The target is a predicted transglutaminase-like cysteine proteinase from Marivita hallyeonensis.

Target sequence: MTARTRSLQMVLAAGVVCLGSVAQSDAPRCMSMRFLPIAGVETAPGPYQTFCDKVPDACVLDGEDVIEWTDALYDSLSAINAEVNREIRFVPDQERLGVEERWDFPVEGVGDCEDFVLEKRRRLIDLGVPSAALTCGIAVHQVQLFPHAVLLVETSIGTFVLDNLEDEVMCWDALPYLYLLRERTDGLWDRFQLQ

Starting nanobody, numbered sequentially along the chain: QVQLVESGGGSVQAGGSLRLSCAASGYTVSEQNFGWFRQAPGKEREGVAALIKEFDFIYYADSVKGRFTVSLDNAKNTVYLQMNSLKPEDTALYYCAATDADDGITSYGNPFDYWGQGTQVTVSA

All structures and binding effects here are predictions rather than measurements, and they may be mistaken.

Under the F55A variant, interaction with the target is predicted to be favored. In the starting binder, F55 in CDR2 rests against target P45, I138 and L181. With alanine there, the binder shifts: A55 meets target L180 and L181, and its backbone hydrogen-bonds to target R191. My inference is that the ring is too bulky for this spot, and removing it lets the main chain come close enough to make that bond. F55A becomes the baseline.

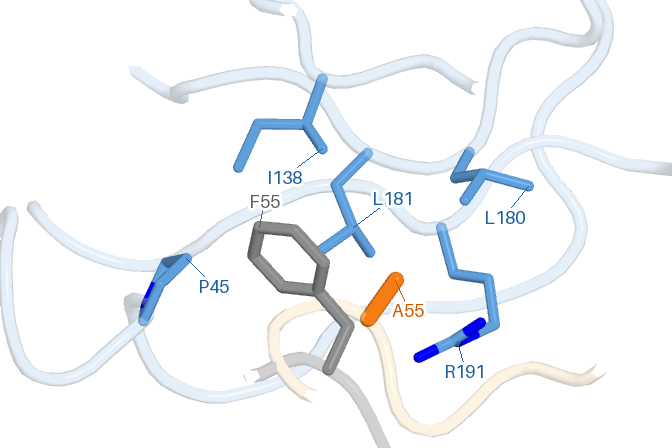
F55A near target P45, I138, L180, L181 and R191, with the old side chain in gray, the new one in orange and target residues in blue. Dashes in these pictures mark polar contacts in a single prediction; some don't hold up in repeat predictions, and the text doesn't count them.

If I had to sum up the prediction for A50L/D56Y/Y59K, it'd be much worse. Binder L50 extends alanine's contact with target L145 to V140, F146 and P147, while position 56 stays peripheral. K59 loses tyrosine's contact with target L178 and its hydrogen bond to the Q142 backbone. The binder also moves, giving up the A55 bond to target R191 and the F112 contact with target L145. Crowding at 50 or the missing ring at 59 could be responsible, and F55A remains the baseline.

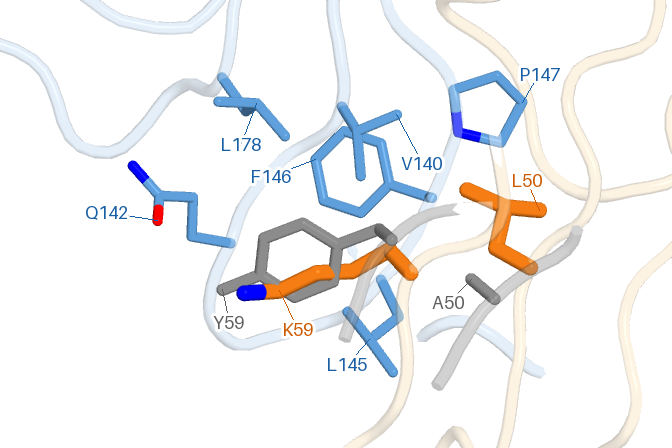
Y59K and A50L beside target V140, Q142, L145, F146, P147 and L178.

Predicted binding verdict for I52L/G109W/F112P: greatly worsened. In the baseline, binder I52 touches target V140, P147 and L180, G109 makes a backbone-to-backbone hydrogen bond with target P147, and F112 covers target L145. The candidate has no reliable placement on the target, so there are no new contacts to interpret. Tryptophan adds considerable bulk and proline restricts the backbone, but I can't single out any of the three mutations.

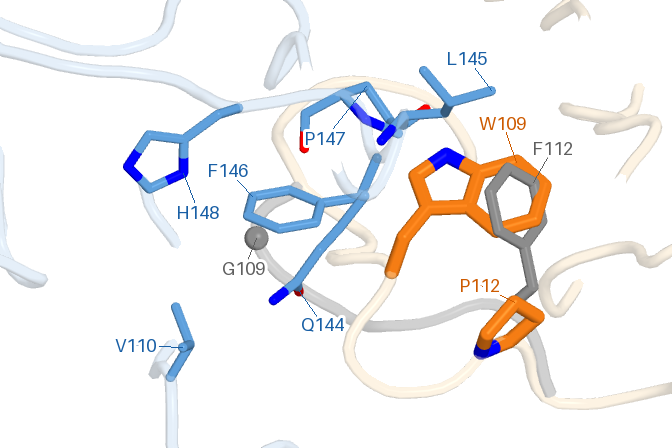
G109W and F112P, overlaid on the earlier design's pose, near target Q144, L145, F146, P147 and H148.

T106G is predicted to be about neutral for binding. Binder T106 in CDR3 only grazes target D112, and glycine stays just as marginal, near target D112 and E114. The threonine side chain seems to contribute little at this acidic edge of the site. The baseline keeps T106.

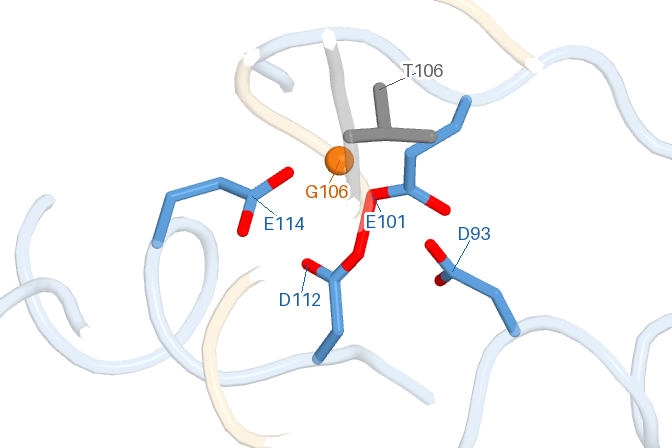
T106G with target D93, E101, D112 and E114.

The T106P/Y108I/G109N change is expected to make little difference to binding. Binder P106 gains nonpolar contact with target F90 and L165. Position 108 leaves target C113, P147 and H148 and instead hydrogen-bonds through its backbone to target Q144. N109 lacks glycine's bond to target P147 and merely brushes Q144. Gains and losses may cancel in the shifted pose, suggesting that this stretch of CDR3 has more than one workable arrangement. None of it is carried forward.

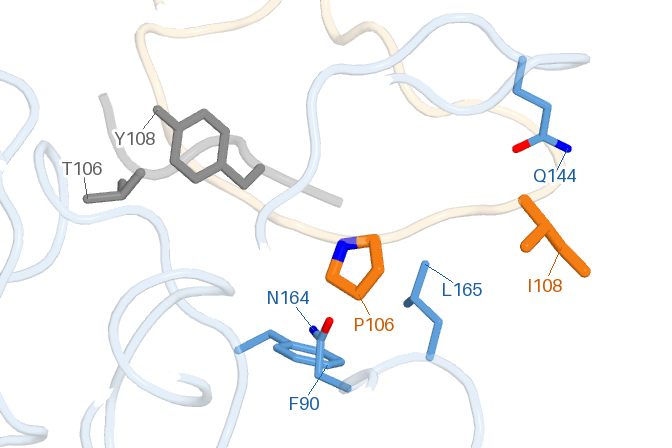
Y108I and T106P, with the old binder overlaid on the new pose, near target F90, Q144, N164 and L165.

With E54Q/Y108F/F112I, the modelled interaction is disfavored. Binder Q54 reaches target P147, whereas glutamate only skimmed target P45 and L181. F108 keeps the tyrosine's partners and adds target A149. However, the binder shifts, and I112 loses phenylalanine's hold on target L145, ending up loosely beside Q144. That lost hydrophobic contact is my leading suspect, though the mutations aren't tested separately.

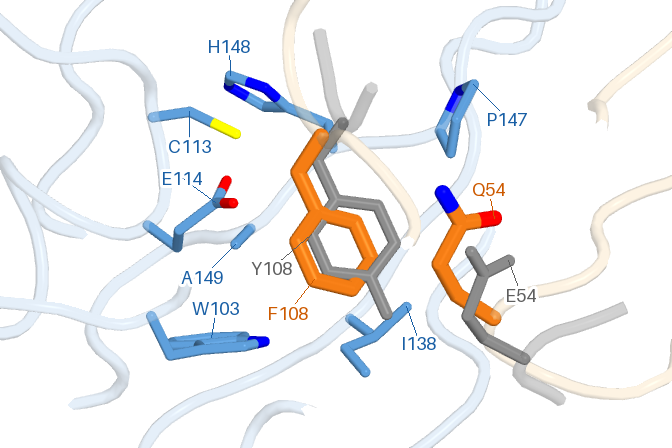
Y108F and E54Q among target W103, C113, E114, I138, P147, H148 and A149.

My summary of the forecast for I52F/D56S/Y59H is far worse. No dependable pose emerges. Baseline D56 hardly reaches target R191, but I52 and Y59 together cover target V140, Q142, L145, P147, L178 and L180. A larger residue at 52 and a shorter, more polar ring at 59 could spoil that largely hydrophobic fit. This is only a guess from the old contacts.

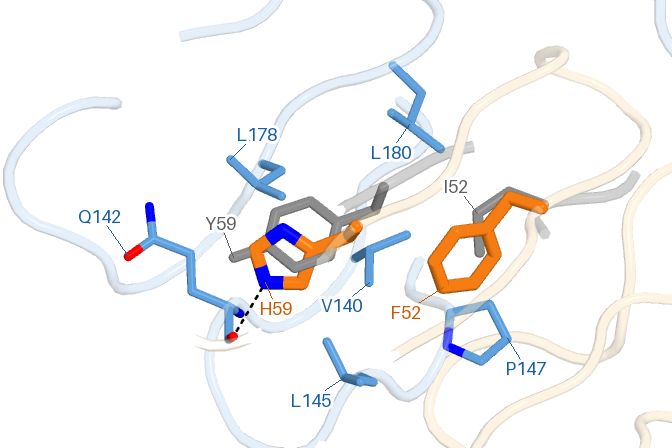
Y59H and I52F with target V140, Q142, L145, P147, L178 and L180.

The computed binding verdict on S107T is roughly steady. Binder S107 has only a glancing contact with target P147, and after a shift in pose, threonine has no consistent partner. The extra methyl group apparently finds nothing useful to cover, so the baseline stays F55A.

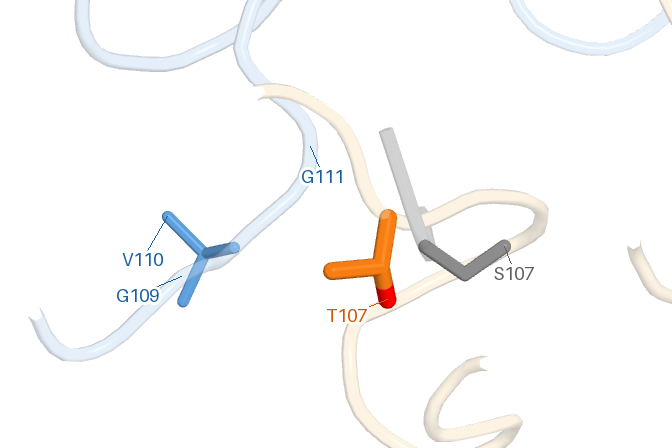
S107T near target G109, V110 and G111.

N33Y is predicted to be strongly unfavorable for binding. Both asparagine and tyrosine at this CDR1 position touch target P147. The differences appear next door: the binder moves, its I52 loses target P147, and its Y59 loses target V140. Aromatic rings often sit well against proline, but here the larger side chain probably displaces CDR2 from contacts it already has.

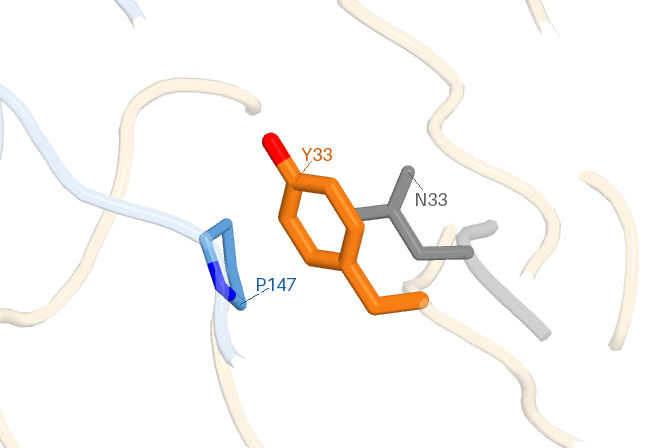
N33Y next to target P147.

The F112D change is expected to hurt binding. Binder F112 lies against target L145, while aspartate makes no lasting contact and the binder adopts a different pose. A short, charged side chain is a poor partner for leucine, and burying it would cost favorable interactions with water. As a single mutation, this supports a real role for the phenylalanine.

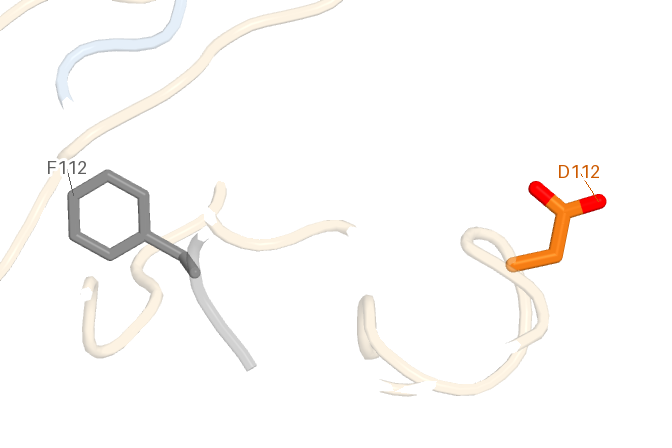
F112D, with the old binder overlaid on the new pose and no target residue close enough to be drawn.

Under D56Q/Y108M/G109F, interaction with the target should be disfavored, according to the prediction. Binder Q56 remains at the fringe, near target E42 and R191. M108 disengages, and F109 takes over the old tyrosine site at target C113, P147 and H148, also reaching I138 and A149, but without glycine's backbone bond. In the shifted pose, binder E54 picks up target P47 and binder I105 picks up target Y48. Refilling the aromatic site from a neighboring position evidently isn't enough, and the contacts don't reveal why.

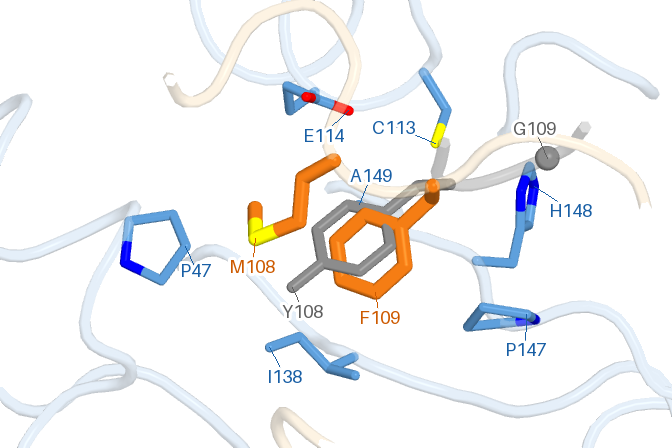
Y108M and G109F, with the old binder overlaid on the new pose, near target P47, C113, I138, P147, H148 and A149.

Summed up briefly, the prediction for F57L is much worse. Binder F57 spans a leucine patch made of target L178, L180 and L194, and L57 reaches only L180. As the binder shifts, its Y59 loses both target V140 and the hydrogen bond to the Q142 backbone. A new backbone bond between binder G47 and target V143 doesn't compensate. Hydrophobicity alone seems insufficient here: the broad ring probably bridges the patch and holds neighboring Y59 in position.

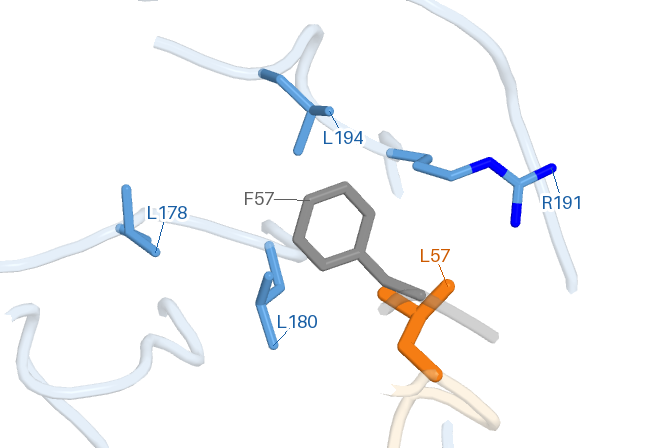
F57L with target L178, L180, R191 and L194.

Predicted verdict on binding with N33M/F57Q/N110H: sharply worsened. Binder M33 moves from target P147 to V140, and position 110 remains barely in reach of target F146. Q57 leaves target L178 and L180, touching Q193 and L194 and hydrogen-bonding to the backbones of F192 and L194. In the shifted pose, binder I52 loses target V140 and P147, and A55 loses target L181. Binder G47 gains a backbone bond to target V143, and I105 meets target I138. The new polar bonds seem a poor trade for CDR2's hydrophobic contacts, with both 33 and 57 plausible causes.

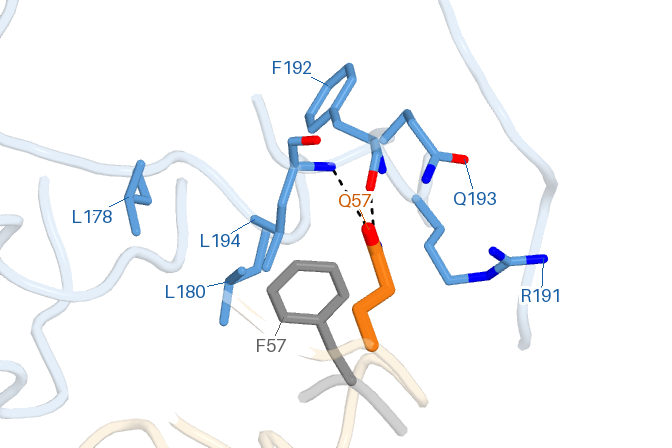
F57Q beside target L178, L180, R191, F192, Q193 and L194.

A55M is computed to be highly unfavorable for binding. Binder M55 retains target L180 and L181 and adds I138, but the backbone hydrogen bond to target R191 disappears. The pose shifts, again with a backbone bond between binder G47 and target V143. Methionine resembles the original phenylalanine in reaching I138 and missing R191, which strengthens the inference that position 55 needs to be small.

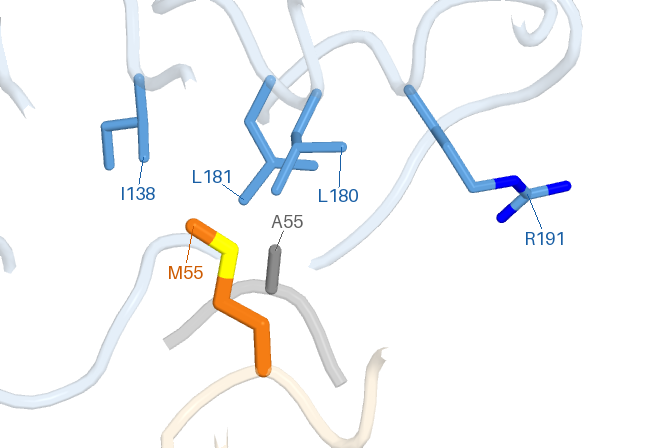
A55M with target I138, L180, L181 and R191.

The G109A change comes out about neutral for predicted binding. Alanine loses glycine's backbone bond to target P147 and has no steady partner of its own. With a shift in pose, binder I105 picks up target P147 and binder Y108 picks up target D112. The bond therefore looks replaceable, perhaps because CDR3 can rearrange around its loss. The baseline keeps glycine.

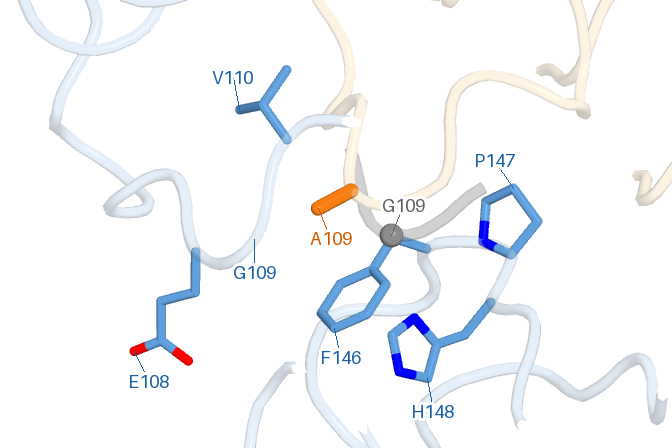
G109A near target E108, G109, V110, F146, P147 and H148.

For the F57Y/Y108F/N110D variant, the prediction is a less favorable interaction. Binder Y57 still covers target L178, L180 and L194, and D110, like asparagine, only skims target F146. The pose shifts, and F108 holds target C113 but loses P147 and H148. That loss may matter, although F108 keeps those partners in E54Q/Y108F/F112I. The added hydroxyl at 57 or the charge at 110 could also contribute.

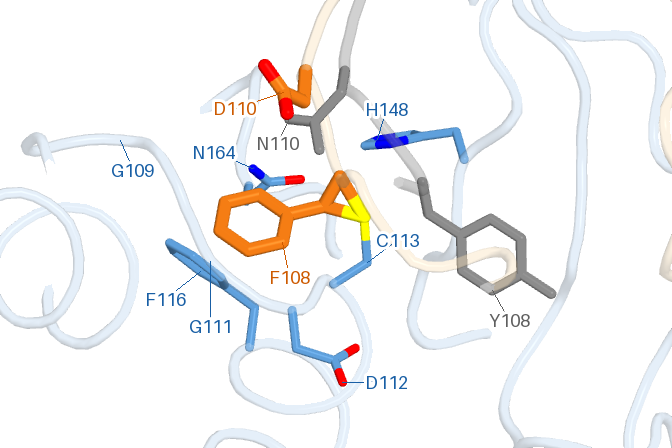
Y108F and N110D near target G109, G111, D112, C113, F116, H148 and N164.

One word for the expected effect of F112V would be worse. Binder V112 touches target F146 instead of L145, and binder N33, F37 and I52 also meet F146 in the shifted pose. Meanwhile, binder Y59 loses its hydrogen bond to the target Q142 backbone. Valine, isoleucine and aspartate at 112 all fail to keep L145, so phenylalanine's reach probably matters as well as its nonpolar character.

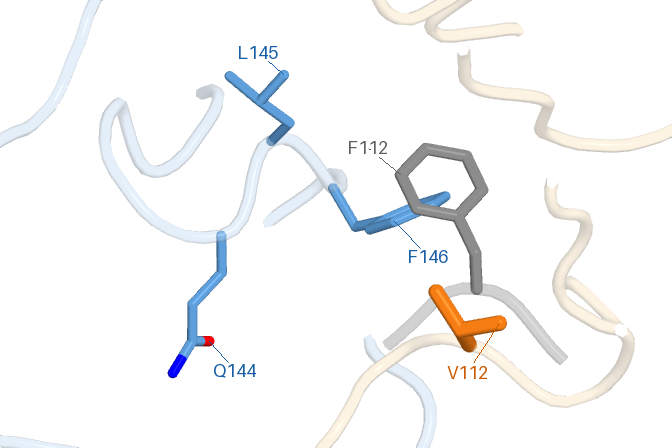
F112V with target Q144, L145 and F146.

Computed binding verdict for T99R/G104S/Y108R: improved. Binder positions 99 and 104 previously have no consistent contacts. Now R99 lies against target P147, and S104 lightly approaches target E114. R108 leaves the tyrosine site at target C113, P147 and H148 for target F90, and the shift also brings binder E54 onto target P147. Arginine's long chain and flat charged end can lie along rings such as proline and phenylalanine, which may explain the gain, though no individual mutation can be credited. All three join F55A in the baseline.

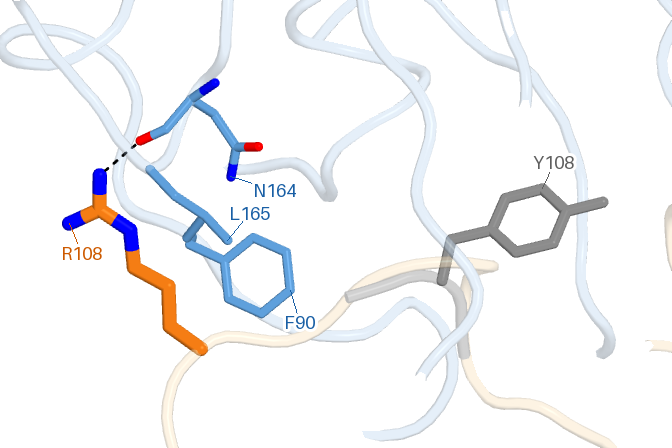
Y108R, with the old binder overlaid on the new pose, near target F90, N164 and L165.

The best design overall is F55A/T99R/G104S/Y108R. Its predicted binding is far better than that of the starting nanobody, with moderate confidence in the modelled interface.

Final sequence: QVQLVESGGGSVQAGGSLRLSCAASGYTVSEQNFGWFRQAPGKEREGVAALIKEADFIYYADSVKGRFTVSLDNAKNTVYLQMNSLKPEDTALYYCAARDADDSITSRGNPFDYWGQGTQVTVSA

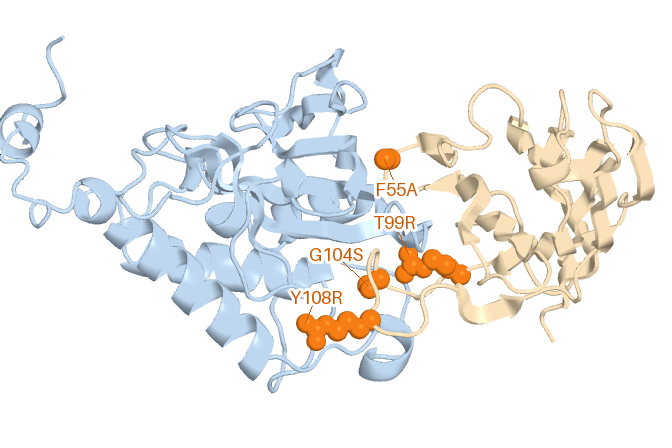
The final complex, with the target in pale blue, the binder in pale orange and side chains that differ from the start as orange spheres.

For this target, the predictions favor a closely fitted, mostly hydrophobic CDR2. Binder position 57 does best with phenylalanine spanning target L178, L180 and L194. Position 55 needs a small residue such as alanine, whose backbone can reach target R191. I52 and Y59 cover the surface around target V140, with Y59 also bonding to the Q142 backbone. Both seem worth keeping, although they are only changed in combinations. Target L145 is held by binder F37, A50 and F112, and the smaller or charged replacements tried at 112 all fare worse.

CDR3 positions 104 to 109 appear more adaptable. Modest changes at 106, 107 and 109 are tolerated, and the favored arrangement combines S104 with R99 against target P147 and R108 against target F90. In that arrangement, binder I105 contacts target W103, P147 and H148, and binder P111 contacts target F146. The predictions argue against bulk at binder 33 and 55, against removing the rings at 57 and 112, and against accepting new contacts at the expense of CDR2's fit.